Engineer: A tryptophan on a strand sits at the centre of this site, with acidic residues around it. The target is a peptide-binding protein from Comamonadaceae.

Its sequence: MLGRSFSKIVLCATLAVSASLAGAAEFRSVKGDKANIRAEPNTRSEIAWELTQGYPLAVVKKQGNWLQVKDIDGVLGWVYRPVTTNTPHYLVKVKTANLRAGMGTQHRIVAKLKKYDVVRTLEKKQGWAKVRTSEGQQGWVSQKLLWGW

The starting design, a 68-residue minibinder: QNLFEELLEEMLRKMFRSFREFISKLGLSHSERQKAVQEKTREMLEFRSEMREEYAKAQGGSGSSSDQ

In silico complex, binder last:
Amino acid sequence: MLGRSFSKIVLCATLAVSASLAGAAEFRSVKGDKANIRAEPNTRSEIAWELTQGYPLAVVKKQGNWLQVKDIDGVLGWVYRPVTTNTPHYLVKVKTANLRAGMGTQHRIVAKLKKYDVVRTLEKKQGWAKVRTSEGQQGWVSQKLLWGW
Amino acid sequence: QNLFEELLEEMLRKMFRSFREFISKLGLSHSERQKAVQEKTREMLEFRSEMREEYAKAQGGSGSSSDQ
């Protein structure tokens, strides 16, 4: 029994099964050149944001060919599913994140990343992520500083 | 949600539309356009984050940062 006792039998598997069902927050990233984020799941609604390749989005609802997504700040919008893909990416969620030559703060800083920078996820290990920047730089960033997968 | 969030989202939407209209007239290469959109998006998200943080402080909230 992982969680607190909440109620009756209908909740008994929620924490363990919820961990397996929700165990991975479902993310998608922008495929190709751009994705428009809209207020409604149709092409008639106004575009709120234009996001570029790799930008990660948390999926909260699926409705036909539209995904309701949540951004890093929890703001909802709709995106056309076919302009998204499963290639893992992170968004930097802090003002400055150090890109390091290795896993750990003892390794030299090879670049500094800014909040909302998008990086491609290459590998994850021991609370660190190996990433590639849009300029082709590679290195390790503490996962605590990142949002995505 | 609340009126603050609605007004902020509306303002950001209008700003982004104006930006897209402006850059559409500059004759940018595809690469230049993508970079401009990326930078503008980051700037506007930073602005949104700052406004939400300031609003939360006015309502008794707080902020944080990290250096790893």

Analyst: Every structure and binding outcome here is computed, not measured. That tryptophan is the target's Trp49, covered by the binder's Phe16 from helix 1 and Thr41, Met44 and Leu45 from helix 2. Binder arginines pair with the target's Glu46, Glu50, Asp71 and Asp73.

Engineer: Is the binder mutation Leu45Arg expected to enhance or reduce affinity?

Analyst: It's expected to reduce it, so the start remains the incumbent. Leucine lies against target Trp49 and Tyr116. Arginine keeps Tyr116, hydrogen-bonds to target Tyr55 and pairs with target Asp71, but leaves the tryptophan. Binder Arg48 also loses its salt bridge to Asp71, so the new pairing may merely replace an existing one.

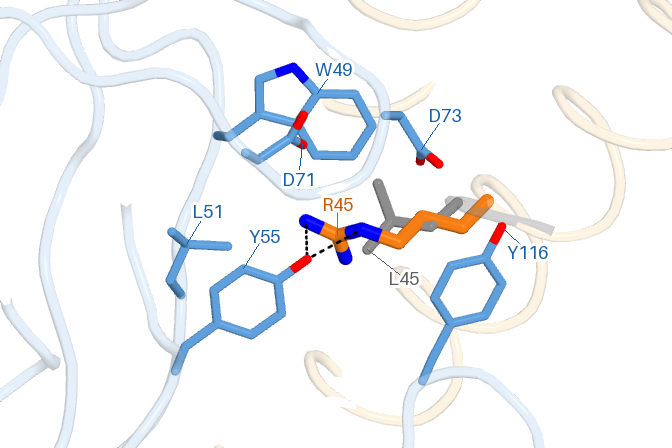
Leu45Arg, with the old side chain gray, the new one orange, and target residues including Trp49, Tyr55 and Asp71 blue. Here and below, any dashes link polar atoms that lie close in one sampled model; a bond that most other predictions lack is treated as absent in the text.

Engineer: Is the candidate with Glu9Lys, Thr41Ser, Glu46Ile and Ser66Ile an upgrade over the incumbent?

Analyst: No, a predicted downgrade. Binder Thr41 touches target Trp49 and hydrogen-bonds to the backbone of target Glu50, whereas the smaller serine only grazes them. Binder Ile46 still meets target Tyr116, while Lys9 in helix 1 and Ile66 in a loop make no lasting contact. Lost packing at position 41 is a plausible cause, though it isn't isolated.

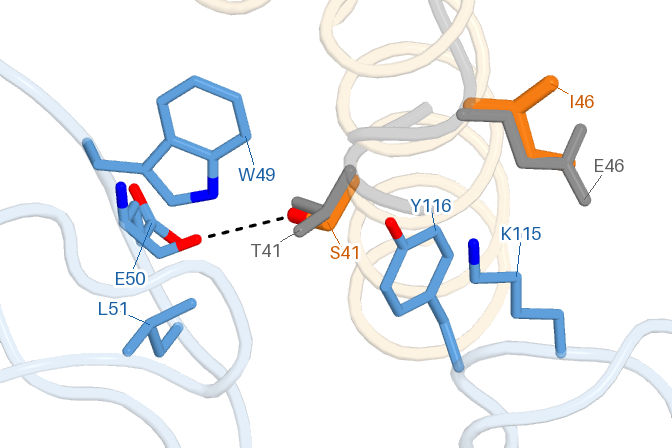
Thr41Ser and Glu46Ile beside target Trp49, Glu50 and Tyr116.

Engineer: Any binding benefit from Phe16Val?

Analyst: Yes, a predicted benefit, and this becomes the incumbent. Phenylalanine rests on target Trp49 and Glu50, valine on Ala48 and Trp49. Binder Arg20, a turn along helix 1, gains a salt bridge to target Glu50, though it also nears the positive target Lys34. Removing the bulky ring may open access to the glutamate.

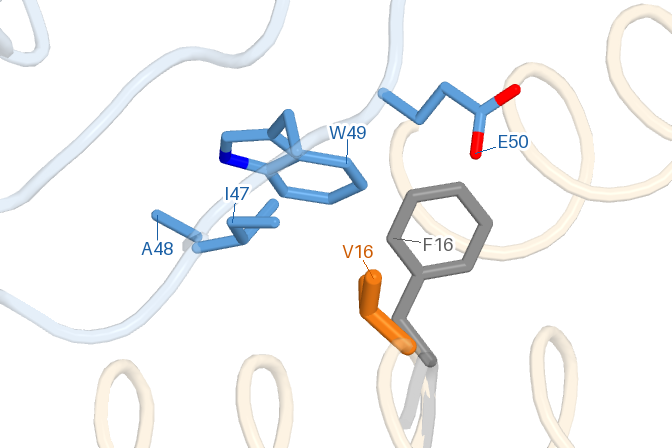
Phe16Val beside target Ala48, Trp49 and Glu50.

Engineer: In the model, do Arg13Thr, Arg33His, Arg42Leu and Ser49Thr tighten or loosen the complex?

Analyst: They loosen the modelled complex greatly, leaving no reliable placement for the binder. In the incumbent, Arg13 in helix 1 pairs with target Glu46. In helix 2, Arg33 pairs with target Glu50 and Arg42 leans on target Lys114 and Tyr116. Removing these arginines together probably spoils the charge match, but no single mutation can be blamed.

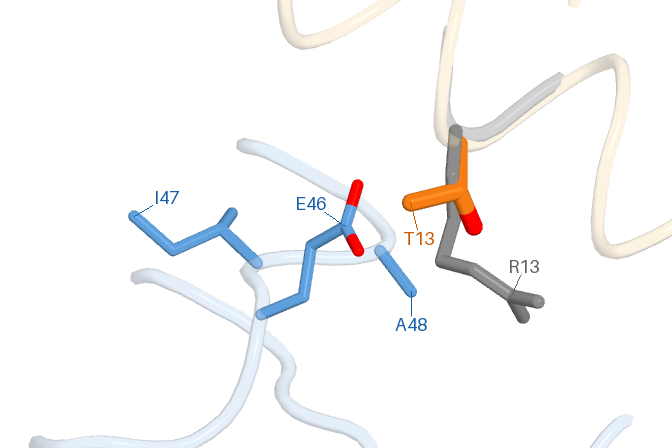
Arg13Thr beside target Glu46, Ile47 and Ala48.

Engineer: Is the candidate with Arg17Lys, Arg20Ile, Thr41Arg and Glu46Asp worse at binding than the incumbent?

Analyst: Yes, it's predicted to be worse. Binder Arg41 reaches further than threonine, adding target Leu51, Thr52 and Tyr55. However, the helix 1 mutations give up salt bridges to target Glu46 and Glu50, and the binder's shorter Asp46 hardly reaches target Tyr116. The losses seem to outweigh the gains.

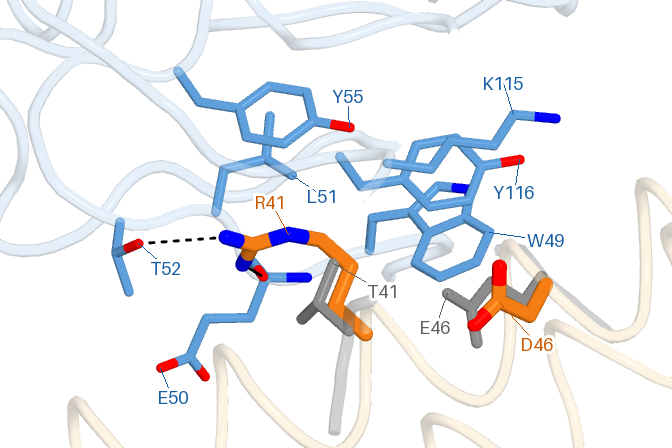
Thr41Arg and Glu46Asp beside target Trp49, Thr52, Tyr55 and Tyr116.

Engineer: Should Glu9Gln, Leu12Phe, Arg42Met and Arg52Glu enhance affinity or reduce it?

Analyst: They're expected to reduce it sharply, and the new contacts are too uncertain to read. In the incumbent, Leu12 in helix 1 touches target Trp49, Arg42 touches target Lys114 and Tyr116, and Arg52 in helix 2 hydrogen-bonds to the backbone of target Asp73. Crowding the tryptophan or bringing an acid toward the aspartate could each contribute.

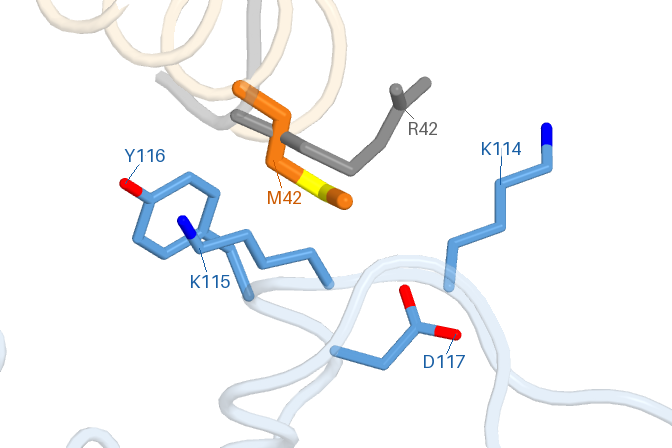
Arg42Met, laid onto the earlier design's pose, beside target Lys114, Tyr116 and Asp117.

Engineer: Are Val16Phe, Arg20Leu, His30Gln and Arg52His an upgrade?

Analyst: No, a large predicted downgrade. Phenylalanine returns to target Trp49 and Glu50, and binder Leu20 touches that glutamate without pairing its charge. Binder Gln30 keeps the hydrogen bond to target Asp33 but not histidine's packing, while binder His52 lets go of target Asp73. Undoing Phe16Val probably accounts for part of the drop.

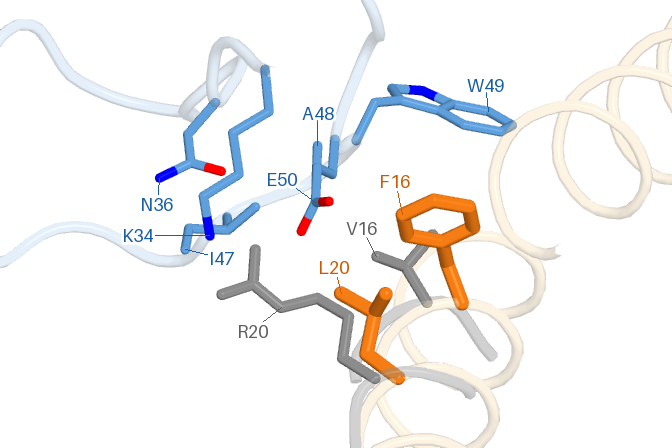
Val16Phe and Arg20Leu beside target Lys34, Trp49 and Glu50.

Engineer: Any benefit from Thr41Val, Met44Leu, Leu45Arg and Arg52His, all in helix 2?

Analyst: Yes, a predicted benefit, and all four pass into the incumbent. Valine replaces threonine's hydroxyl with a methyl and adds target Leu51 and Tyr55 to its Trp49 contact. Binder Leu44 stays on the tryptophan, and His52 loses the bond to target Asp73. Binder Arg45 engages target Tyr55, Asp71 and Tyr116, this time keeping Trp49, while binder Arg48 retains Asp71. Since Leu45Arg alone is unfavorable, its value seems to depend on its neighbors.

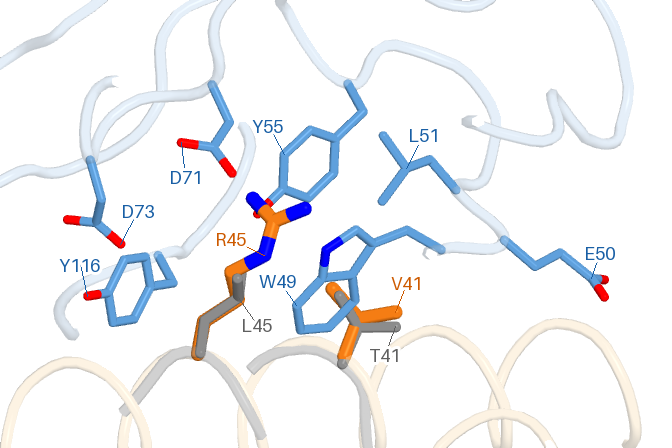
Leu45Arg and Thr41Val beside target Trp49, Leu51, Tyr55 and Asp71.

Engineer: Does Val37Ser tighten or loosen the modelled complex?

Analyst: It loosens it greatly in the model. This helix 2 valine sits against target Glu50 and Thr52, while serine only brushes Thr52. Binder Arg33 also loses its salt bridge to Glu50. A branched, nonpolar side chain probably helps seat the helix on the strand.

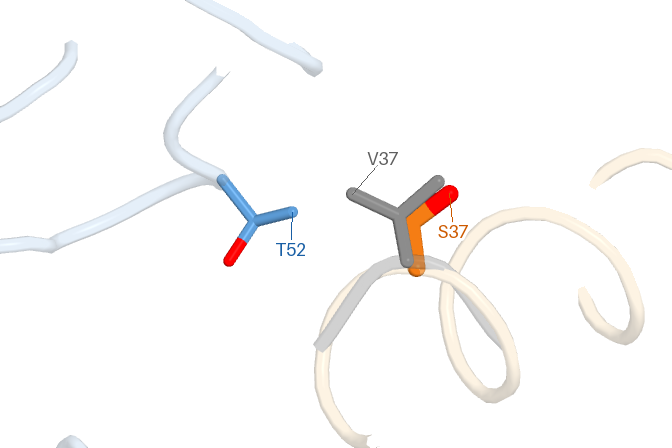
Val37Ser beside target Thr52, with the old binder laid onto the new pose.

Engineer: Is the Arg20Leu candidate worse at binding than the incumbent?

Analyst: No, it's predicted to be about equivalent, and Arg20 stays. Leucine trades the salt bridge with target Glu50 for packing, and removes a positive charge near target Lys34. Those effects may cancel. That also casts doubt on this salt bridge as the whole explanation for Phe16Val.

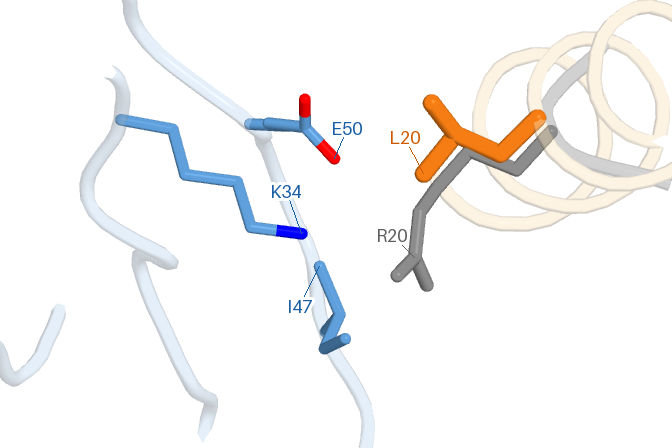
Arg20Leu beside target Lys34, Ile47 and Glu50.

Engineer: Is Phe22Ala expected to be affinity-enhancing or affinity-reducing?

Analyst: Expected to be neither, so the incumbent stands. Neither side chain at this helix 1 position holds a contact with the target, which may be why losing the ring matters so little.

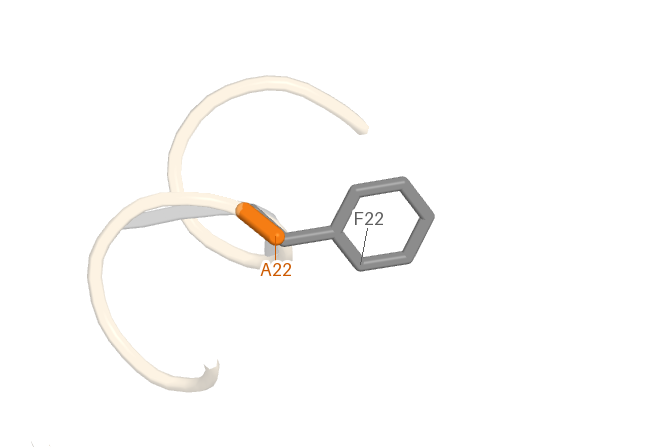
Phe22Ala, with no target residue close enough to draw.

Engineer: Do Glu21Lys, Val41Thr, Leu44Met and Arg45Leu upgrade the incumbent?

Analyst: No, they're a predicted downgrade. Binder position 21 stays off the target, and the other mutations restore starting residues. Thr41 loses target Leu51 and Tyr55, and Leu45 loses target Tyr55 and Asp71. All three restored residues still touch target Trp49, suggesting that the incumbent's advantage lies in reaching the tryptophan's surroundings too.

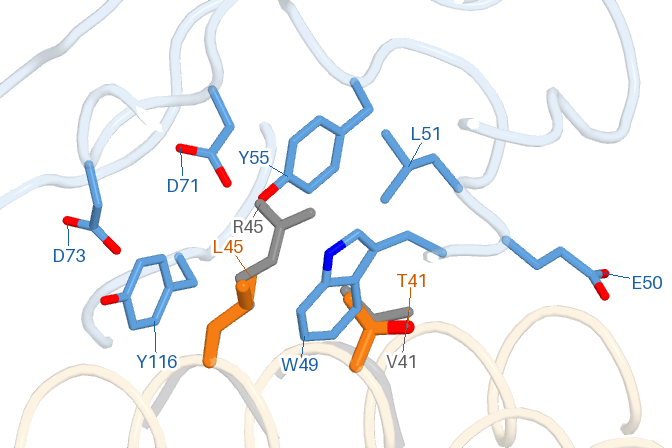
Arg45Leu and Val41Thr beside target Trp49, Leu51, Tyr55 and Asp71.

Engineer: Any binding benefit from Gln38His?

Analyst: None, it's a large predicted liability. Glutamine in helix 2 both hydrogen-bonds to target Thr52 and nestles against it. Histidine keeps only the bond. Its rigid ring may fit less well, though that small change doesn't explain the size of the drop.

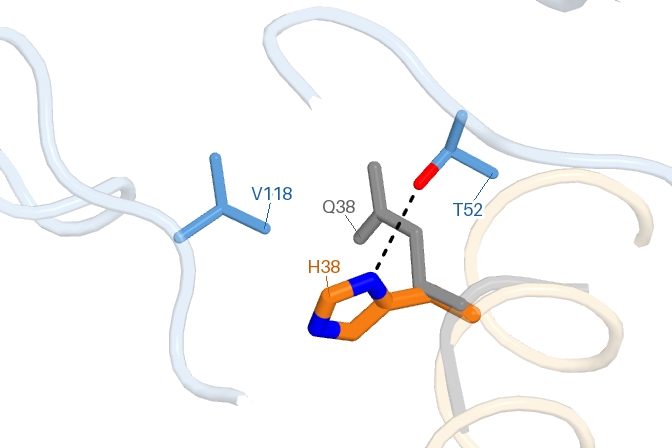
Gln38His beside target Thr52 and Val118.

Engineer: In the model, does Arg20Glu tighten or loosen the complex?

Analyst: The modelled complex is far looser. A salt bridge to target Glu50 becomes a meeting of negative charges. Binder Val37 also comes off Glu50, and binder Val41 off target Trp49. Because leucine is tolerated here, repulsion is a likelier cause than the missing bridge.

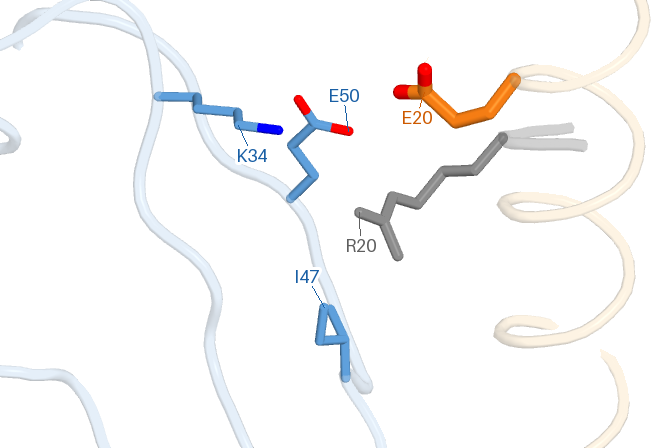
Arg20Glu beside target Lys34, Ile47 and Glu50.

Engineer: Is the candidate with Gln34Arg, Val41Ile, Leu44Met and Ser49Tyr worse at binding?

Analyst: Yes, predicted to be far worse, with no trustworthy bound arrangement. Along the incumbent's helix 2, Gln34 hydrogen-bonds to the backbone of target Asp33, Ser49 bonds to target Lys115, and Val41 and Leu44 cover target Trp49. Larger side chains might crowd this face, but the cause is unresolved.

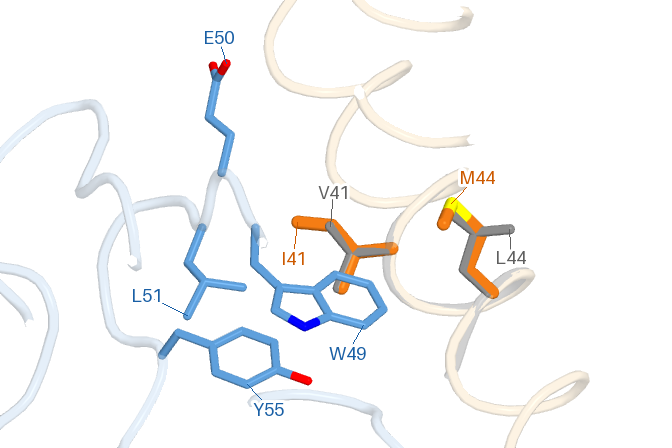
Val41Ile and Leu44Met, laid onto the earlier design's pose, beside target Trp49, Leu51 and Tyr55.

Engineer: Are Val16Gln, Arg33Ser, Arg42Lys and Arg48Glu expected to enhance or reduce affinity?

Analyst: They're expected to reduce it greatly, and the binder's position becomes uncertain. The incumbent's Val16 touches target Trp49, while its Arg33 pairs with target Glu50, its Arg42 with target Asp117, and its Arg48 with target Asp71 and Asp73. Reversing the charge at 48 is a natural suspect, although the other mutations could matter as much.

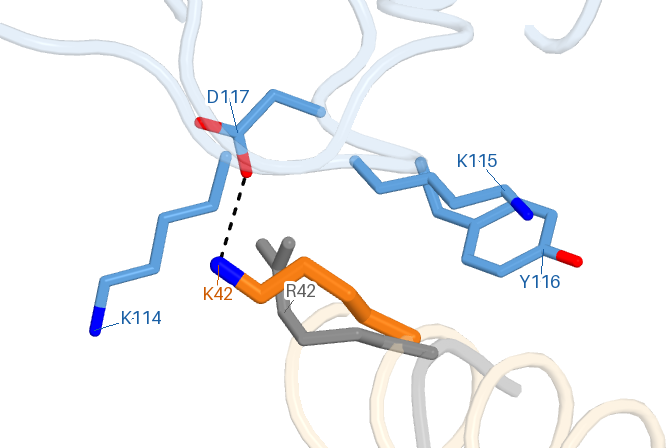
Arg42Lys beside target Lys114, Lys115 and Asp117.

Engineer: Is Ile23Val an upgrade over the incumbent?

Analyst: No, a large predicted downgrade. Neither residue at this helix 1 position keeps contact with the target, yet the binder shifts. Its Arg17 loses the salt bridge to target Glu46, and its Glu39 approaches the likewise negative target Asp117. Isoleucine may support the binder's own helix packing, which the interface contacts can't confirm.

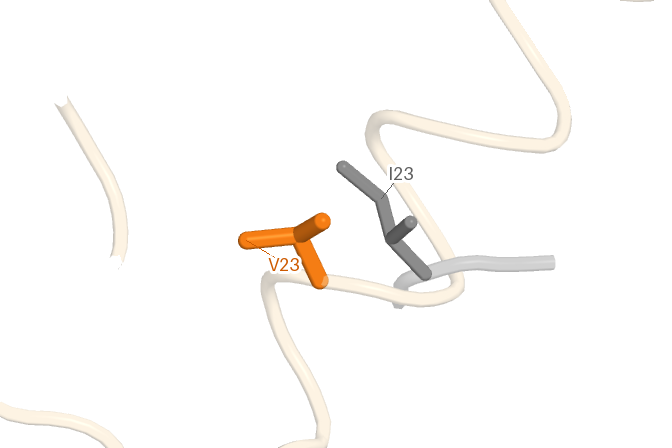
Ile23Val, with no target residue near enough to show.

Engineer: Which design comes out best overall?

Analyst: The one carrying Phe16Val, Thr41Val, Met44Leu, Leu45Arg and Arg52His. It's predicted to bind far better than the start, with a confidently modelled interface.

Its sequence: QNLFEELLEEMLRKMVRSFREFISKLGLSHSERQKAVQEKVRELREFRSEMHEEYAKAQGGSGSSSDQ

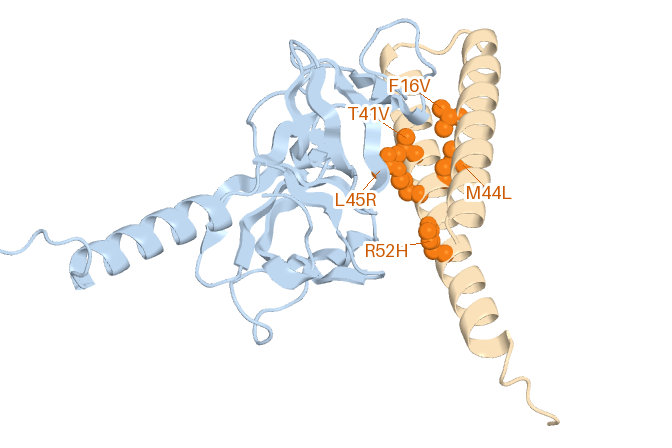
The whole final complex, with the target pale blue, the binder pale orange, and side chains that differ from the start as orange spheres.

Engineer: So what does this target want from a binder?

Analyst: The predictions favor aliphatic side chains around target Trp49, supplied by binder Leu12, Val16, Val41 and Leu44. Binder Arg45 extends that patch to target Tyr55 and Asp71, but is favored only alongside the other helix 2 mutations. Against target Thr52, they favor a nonpolar valine at binder position 37 and a glutamine at 38 that both packs and hydrogen-bonds.

Around that centre, the favored design sets arginines against target acids: binder 13 and 17 against Glu46, 33 against Glu50, 42 against Asp117, and 48 against Asp71 and Asp73. Those arginines change only in groups, so their individual worth is uncertain. Binder position 20 accepts arginine or leucine.

The predictions argue against an acid at binder position 20, phenylalanine at 16, serine at 37, histidine at 38, and removing several arginines at once. They also favor keeping the binder's Ile23, even though it has no lasting contact with the target.